The target is a DUF3850 domain-containing protein from an unclassified Pseudoalteromonas.

Target sequence: MTTHRLKIAPEYFGLVSVGMKTAEVRLNDRNYREHDYLYLCEFKNNEYTGRTVLVQVTHVLSSDEFPSGLKDGYCVLSFDIACVHFKFRG

Starting antibody Fv, with heavy (H:) and light (L:) chains each numbered sequentially: VH: EVQLVESGGGVVQPGGSLRLSCAASGFTFSKYDMSWIRQAPGKGLEWVSGIDFIILIKYYRDSVKGRFTISRDNSRKTLYLQMNSLRAEDTAVYYCARLKEYIDDYGYIDYWGQGTTVTVSS VL: DIVMTQTPLSLPVTPGEPASISCRSNQDLLIEDGEIALEWYLQKPGQSPRLLIYKASNRFSGVPDRFSGSGAGTDFTLRISRVEAEDVGVYYCMQSKLRPYTFGQGTKVDIK

Structure prediction before any mutation:
């Protein structure tokens, strides 16, 4: 179980923070695993805004499992909000 | 001018403890990830621990997990390494290192301190 | 852990001649946006390490243009087009893709 700090654009931060966005597509350069945490840090105009949301990975779909839909080396990270919601529940 | 000045090294017996400090100046300390790297006498470089600047995630190489604790005090512009249960294999020069972030939390070490020496001997 | 292997470990050089140092990883170092998480450092005698090259091929500020980095995948090279006496020291590659970050064994460059 590991925590990964990732940047997220403000429009997607908003969607994740209210539970509307529950997945990310990324190159699996970090060896993402189920139960890993993603600390999504809002990033705007080349700086961090200070808003963050913690999510926990619930499933990893690898490109090996779905090569027709995913570029080699990429994965889909499914997640939910882990413990403290930053915003009101949607 | 970026400066990183380590202190707190010394001679200690196996099982002992030391706390290293790294005083930072010449940059906005609170906006940079930081690491400790060590170098045993006559040996290569070994990354020991890191701490991020946003949520203070702490990272350790396996051989020091549970024995070493990295921390930072942004108001004092100081990085720390608390080293407990020291072993002979921990004997090294310990360097403070600043990381320049470029994609998410990926970064490279752009500045190093001058090091502080830790000697663990019976 | 990603293992970094440098060759040669010792490299005697003559000033004015080119030099080349190889670094190989046991996993590819490709990260997001096509970047490569590979750095080169020089530790001159009695000094701390200093950054030369970041992201495999980018020279750090103040590093002379006789230094260049190249490579992709698992094979990386640091080149010095014309070695100078001040270039002596131990050269390290480092991968910064996965924690723990790991260094090669070092290549000691020395004057013949």
């Amino acid at each position: 179980m590991t925590t990964h700090r990732l940047k997220i654009a403000p429009e997607y931060f908003g969607l994740v923070s209210v539970g509307m966005k529950t997945a990310e597509v990324r190159l699996n350069d970090r060896n993402y695993r189920e139960h890993d945490y993603l600390y999504l840090c809002e990033f705007k105009n080349n700086e961090y805004t200070g808003r963050t949301v913690l999510v926990q990975v619930t499933h990893v779909l690898s490109s090996d499992e779905f090569p027709s839909g995913l570029k080699d080396g990429y994965c889909v990270l499914s997640f939910d909000i882990a413990c403290v919601h930053f915003k009101f529940r949607g | 001018e970026v400066q990183l000045v380590e202190s707190g090294g010394g001679v200690v017996q196996p099982g002992g403890s030391l706390r290293l400090s790294c005083a930072a100046s010449g940059f906005t300390f609170s906006k940079y990830d930081m690491s400790w790297i060590r170098q045993a006498p006559g040996k290569g470089l070994e990354w020991v621990s890191g701490i991020d600047f946003i949520i203070l995630i702490k990272y350790y190489r396996d051989s020091v997990k549970g024995r070493f604790t990295i921390s930072r005090d942004n108001s004092r512009k100081t990085l720390y390494l608390q080293m407990n249960s020291l072993r002979a294999e921990d004997t090294a020069v310990y360097y403070c290192a600043r990381l320049k972030e470029y994609i998410d939390d990926y970064g490279y070490i752009d500045y190093w301190g001058q090091g502080t020496t830790v000697t663990v001997s019976s | 852990d990603i293992v970094m292997t440098q060759t040669p470990l010792s490299l005697p050089v003559t000033p004015g001649e080119p030099a080349s140092i190889s670094c190989r990883s046991n996993q590819d170092l490709l990260i997001e946006d096509g970047e490569i998480a590979l750095e080169w450092y020089l530790q001159k005698p009695g000094q701390s390490p200093r950054l030369l090259i970041y992201k495999a091929s980018n020279r750090f500020s103040g590093v002379p243009d006789r230094f260049s980095g190249s490579g992709a995948g698992t094979d990386f090279t640091l080149r010095i087009s014309r070695v100078e006496a001040e270039d002596v020291g131990v050269y390290y590659c480092m991968q910064s893709k996965l924690r723990p970050y790991t260094f090669g064994q070092g290549t000691k460059v020395d004057i013949k």

Every structure and binding outcome here comes from a computer prediction rather than a measurement.

What does H:p.Lys31Ser do in CDR-H1? It is predicted to be neutral. Neither lysine nor serine makes lasting contact with the target, so the starting design remains the baseline.

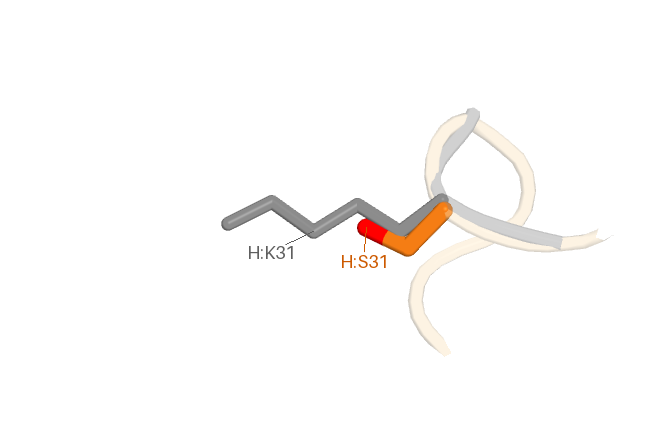
H:p.Lys31Ser, with the old side chain gray and the new one orange; target residues, blue in these close-ups, are too distant to appear here. Only one of the repeated predictions is pictured each time, with dashes for its possible hydrogen bonds; the text counts only contacts that most of the models share.

How does L:p.Leu30Phe fare in CDR-L1? Predicted binding hardly changes. The leucine only grazes the target's Leu27 and Asp29, and the phenylalanine only grazes Asp29, so the ring adds little.

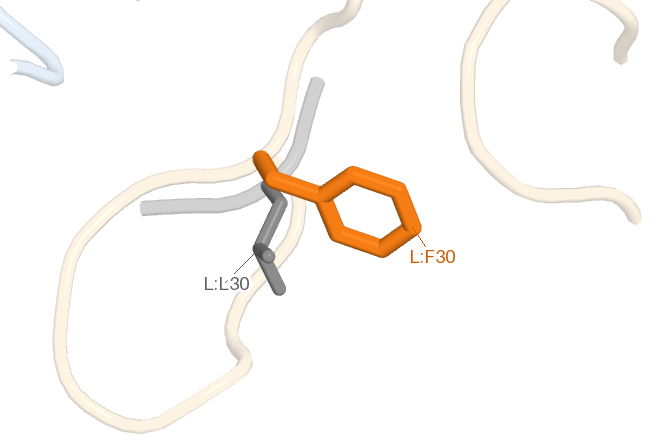
L:p.Leu30Phe, with no target residue near enough to draw.

What about H:p.Asp104Gln in CDR-H3? This mutation is also predicted to be neutral. The aspartate lies against the target's Leu6, hydrogen-bonds to the Lys7 backbone and forms salt bridges with Arg26 and Arg30. Glutamine retains just the backbone bond. The contacts do not explain why this costs so little, but the charge appears dispensable on its own.

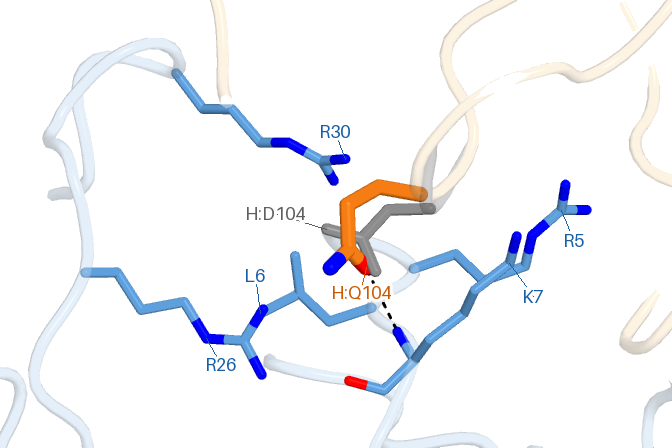
H:p.Asp104Gln beside the target's Leu6, Lys7, Arg26 and Arg30.

What happens with H:p.Asp33Glu + H:p.Asp52Ile, in CDR-H1 and CDR-H2? The design is expected to be a much weaker binder. Both aspartates form salt bridges with the target's Arg5. The longer glutamate finds no stable partner, and the uncharged isoleucine merely brushes that arginine. New hydrogen bonds, from H:Tyr59 to the target's Thr3 backbone and from the H:Asp104 backbone to Arg5, do not compensate. Charge pairing around Arg5 probably matters, though the mutations cannot be judged separately.

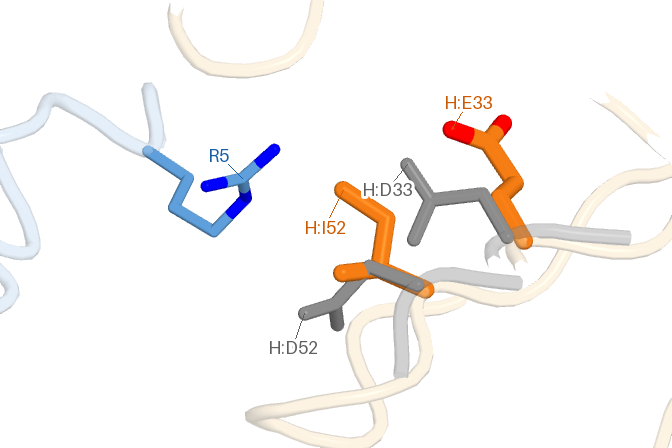
H:p.Asp33Glu + H:p.Asp52Ile around the target's Arg5.

What comes of H:p.Asp33Trp + H:p.Asp104Tyr? The pair is predicted to be strongly deleterious. Bulky aromatics replace the acids that meet the target's Arg5, Arg26 and Arg30. Lost charge or crowding could be responsible, but the binder cannot be placed reliably, so its new contacts are unknown.

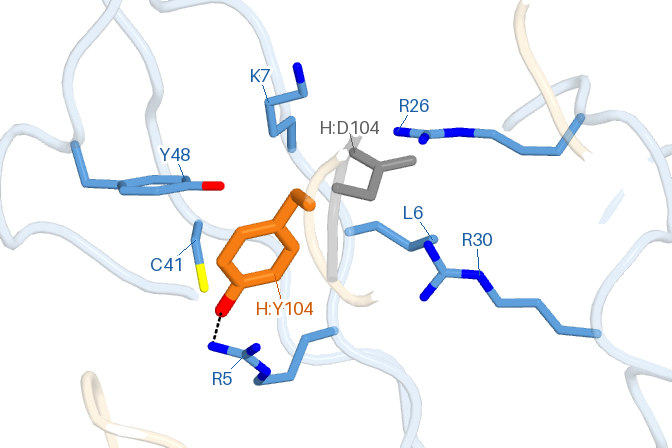
H:p.Asp104Tyr with the target's Arg5, Lys7, Arg26 and Arg30.

How does H:p.Asp104Gly + L:p.Ile31Phe compare with the baseline? A much weaker binder is expected. Glycine removes the side chain that reaches the target's Lys7, Arg26 and Arg30, and may loosen CDR-H3. In CDR-L1, a ring replaces the isoleucine resting against the target's Asp29. No dependable binding arrangement emerges, and either mutation could be the cause.

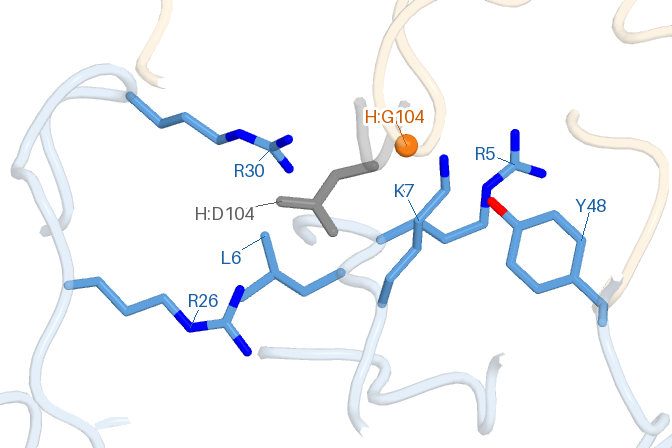
H:p.Asp104Gly with the target's Leu6, Lys7, Arg26 and Arg30.

And H:p.Asp104Arg + L:p.Leu98Gly? The predicted effect is severely deleterious. One mutation brings positive charge to a site flanked by the target's Arg26 and Arg30, while the other removes a CDR-L3 leucine that leans on Arg30. Repulsion and lost packing are both plausible, but the modelled complex is too uncertain to confirm either.

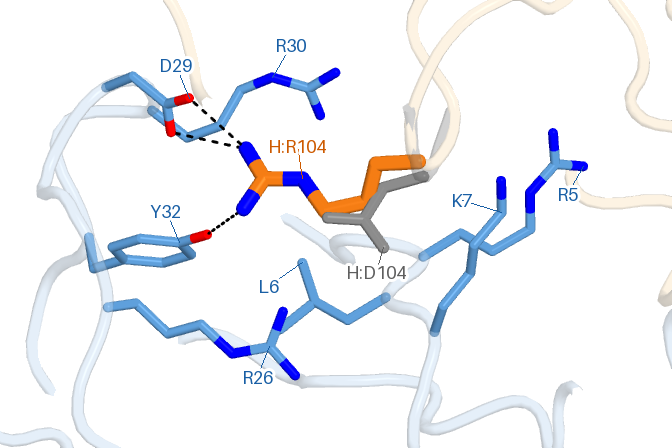
H:p.Asp104Arg with the target's Lys7, Arg26, Asp29 and Arg30.

What does H:p.Ile57Asn do in CDR-H2? It is predicted to be neutral. Isoleucine sits against the target's Thr3, whereas asparagine hydrogen-bonds to that residue's backbone. Trading packing for a polar bond seems to come out even.

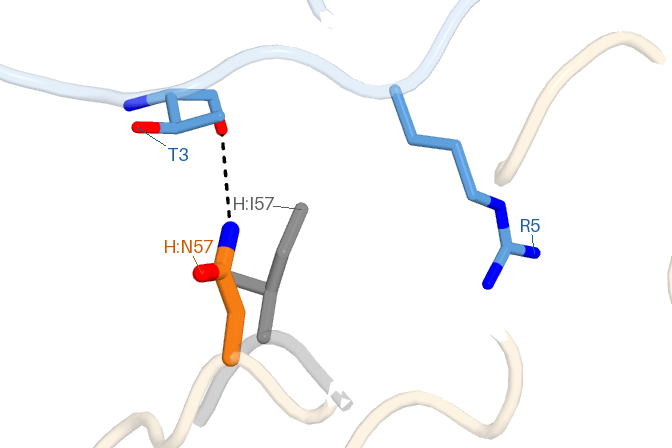
H:p.Ile57Asn near the target's Thr3 and Arg5.

How does the same loop respond to H:p.Phe53Leu + H:p.Ile54Phe? The design is expected to bind about as well as the baseline. H:Leu53 keeps the contact with the target's Tyr48 but gives up Arg5, while H:Phe54 covers Arg5, Cys41 and Tyr48 as isoleucine does. Contact with the target's Tyr39 passes from H:Ile55 to H:Leu56. This patch appears to accept more than one arrangement of hydrophobic side chains.

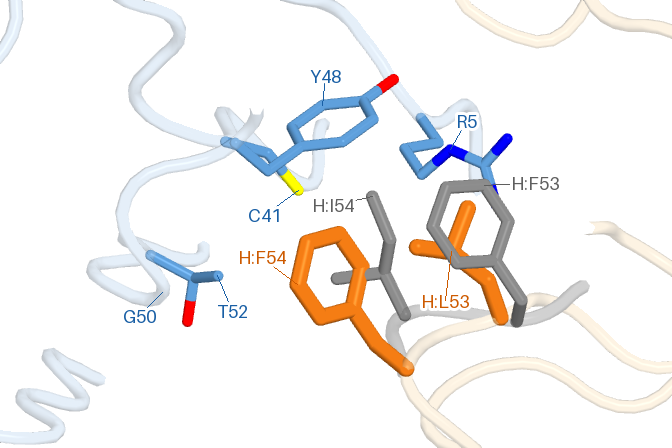
H:p.Phe53Leu + H:p.Ile54Phe by the target's Arg5, Cys41 and Tyr48.

What is the effect of H:p.Ile57Gln? It is predicted to be beneficial. Glutamine hydrogen-bonds to the target's Thr3 backbone, like asparagine, and also nestles against that residue, like isoleucine. Its extra methylene relative to asparagine probably lets it do both. Elsewhere, L:Leu30 settles against the target's Leu27. This design becomes the baseline.

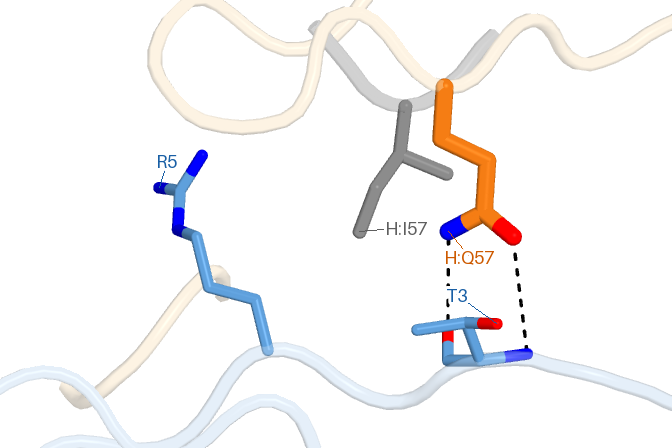
H:p.Ile57Gln near the target's Thr3 and Arg5.

With H:Gln57 in place, what does H:p.Ile103Gly do in CDR-H3? The prediction is neutral. Isoleucine only skims the target's Arg30, while glycine makes a backbone hydrogen bond to Lys7. H:Asp104 trades its salt bridge with Arg30 for a backbone bond, H:Asp105 moves its salt bridge from Arg30 to Arg5, and H:Ile54 leaves Cys41. The gains and losses apparently cancel.

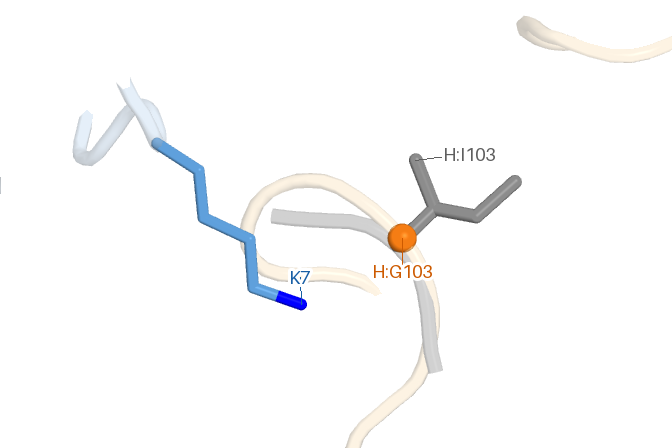
H:p.Ile103Gly beside the target's Lys7.

How does H:p.Gln57Arg fare? This design is expected to be a weaker binder. Arginine lies against the target's Thr2, giving up both the packing and the backbone bond at Thr3. Isoleucine and asparagine each keep a hold on Thr3, so losing it altogether is a likely explanation. Glutamine stays.

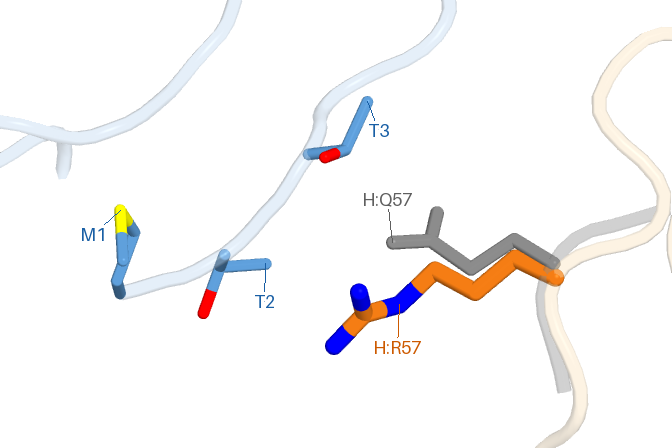
H:p.Gln57Arg with the target's Met1, Thr2 and Thr3.

What about H:p.Tyr106Lys in CDR-H3? It is predicted to be neutral. Tyrosine hydrogen-bonds to the target's Asp29 and lies against both Asp29 and Arg30. Lysine stays against Asp29 and bonds to its backbone, but forms no salt bridge and brings positive charge near Arg30. H:Asp104 and H:Asp105 gain hydrogen bonds to Arg5, and L:Glu32 no longer sits close to the like charge of Asp29. Possibly offsetting this, H:Asp104 loses its Arg30 salt bridge and L:Leu30 leaves Leu27.

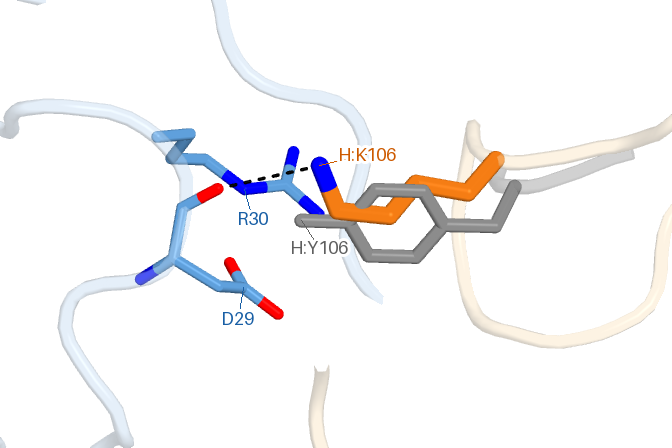
H:p.Tyr106Lys with the target's Asp29 and Arg30.

What comes of H:p.Tyr106Arg + L:p.Gly34Asp? A stronger binder is expected. Unlike tyrosine or lysine, arginine forms a salt bridge with the target's Asp29. It also hydrogen-bonds to the Asp29 backbone and lies against Arg30 despite their shared charge. H:Asp105 gains a bond to the Arg5 backbone, while L:Leu30 leaves Leu27. In CDR-L1, neither L:Gly34 nor L:Asp34 has a lasting target contact. The salt bridge is an appealing explanation, but neither mutation is tested alone, so the gain belongs to the pair. Both join H:Gln57 in the new baseline.

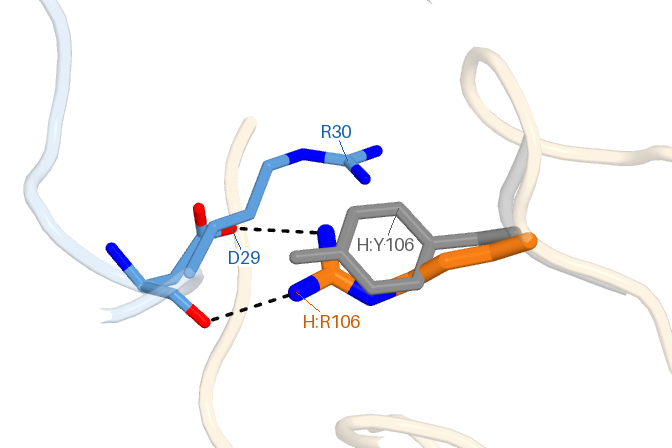
H:p.Tyr106Arg with the target's Asp29 and Arg30.

What does L:p.Glu32Trp do in CDR-L1? It is predicted to be deleterious. The glutamate forms a salt bridge with the target's Arg26, although it also sits near the acidic Asp29. Tryptophan keeps the backbone hydrogen bond to Asp29 and lies against Arg26 and Tyr74, but the salt bridge disappears, as does the H:Asp105 bond to the Arg5 backbone. Charge pairing seems worth more here than aromatic surface.

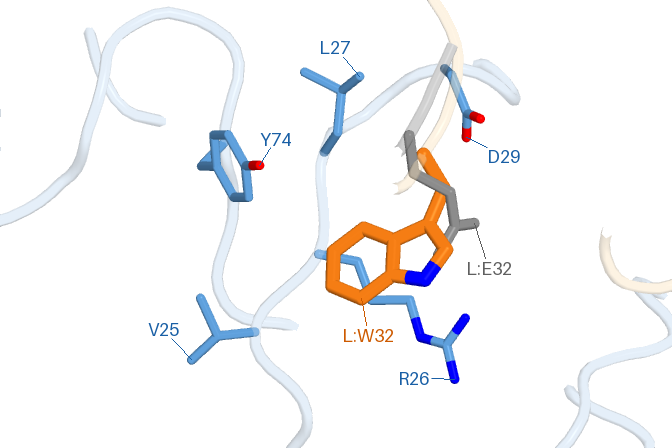
L:p.Glu32Trp with the target's Arg26, Asp29 and Tyr74.

How does H:p.Lys31Ser behave on the current baseline? Once again, it is predicted to be neutral. Neither side chain engages the target consistently, and lysine is retained.

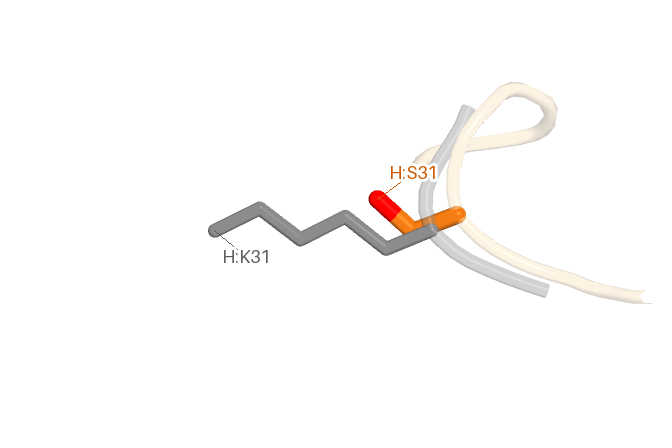
H:p.Lys31Ser, with no target residue close enough to show.

What happens with H:p.Asp52Trp + H:p.Asp104Tyr? The design is expected to be a far weaker binder. Tryptophan spreads over the target's Thr3, His4, Arg5 and Tyr39. Tyrosine lies against Leu6, Lys7 and Arg30, hydrogen-bonds to Arg26 and makes a backbone bond to Arg5. H:Ile54 picks up Tyr39, and H:Tyr59 bonds to the Thr3 backbone.

However, both positions lose their salt bridges, H:Glu101 loses its salt bridge with Lys7, H:Gln57 its bond to Thr3, and H:Phe53 its contact with Arg5. Broad aromatic contact apparently cannot replace this polar network, though each mutation's share is unknown.

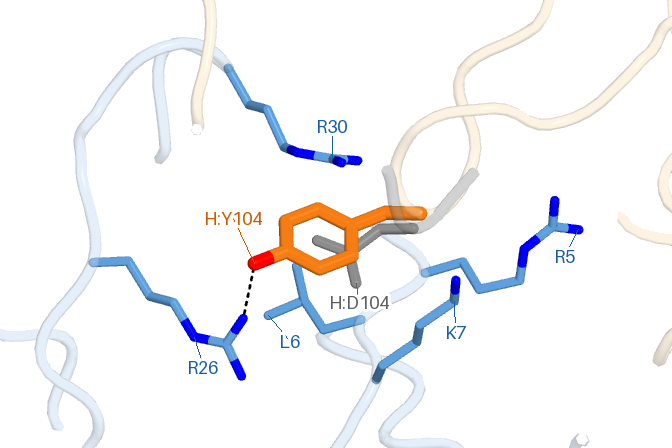
H:p.Asp104Tyr with the target's Arg5, Leu6, Lys7, Arg26 and Arg30.

The best design overall carries H:p.Ile57Gln + H:p.Tyr106Arg + L:p.Gly34Asp. It is expected to be a stronger binder than the starting Fv, and its interface is predicted with moderate confidence.

Its sequence: VH: EVQLVESGGGVVQPGGSLRLSCAASGFTFSKYDMSWIRQAPGKGLEWVSGIDFIILQKYYRDSVKGRFTISRDNSRKTLYLQMNSLRAEDTAVYYCARLKEYIDDRGYIDYWGQGTTVTVSS VL: DIVMTQTPLSLPVTPGEPASISCRSNQDLLIEDDEIALEWYLQKPGQSPRLLIYKASNRFSGVPDRFSGSGAGTDFTLRISRVEAEDVGVYYCMQSKLRPYTFGQGTKVDIK

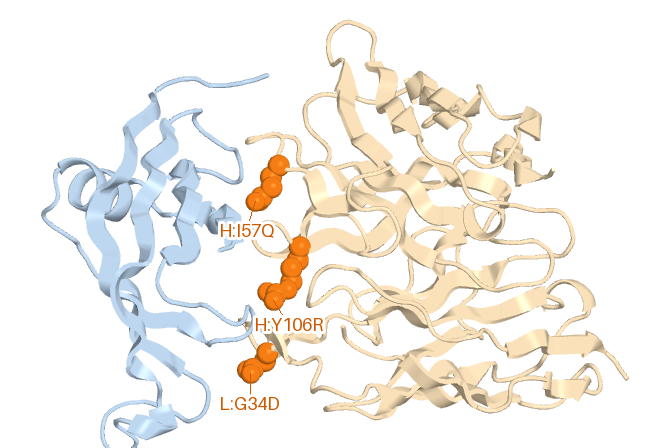
The final complex, with the target pale blue, the binder pale orange and the side chains that differ from the start as orange spheres.

The predictions favor a binder that meets this target's basic surface with acids: H:Asp33 and H:Asp52 at Arg5, H:Glu101 at Arg5 and Lys7, L:Glu32 at Arg26, and H:Asp104 and H:Asp105 at Arg30. H:Asp104, which also reaches Arg26, can become glutamine with little predicted cost. Hydrophobic side chains at heavy-chain positions 53 to 55 cover the target's Tyr39, Cys41 and Tyr48, with some freedom of shape at 53 and 54. Glutamine is favored at heavy-chain position 57, where it both touches Thr3 and bonds to its backbone. The target's acidic Asp29 is met by H:Arg106, favored in combination with L:Asp34, while L:Ile31, L:Lys97 and L:Leu98 rest against Asp29 and Arg30.

The predictions argue against H:Arg57, against L:Trp32, and against changing both H:Asp33 and H:Asp52 together. They also discourage aromatics, glycine or arginine at heavy-chain position 104, although those are only seen alongside a second mutation at the interface.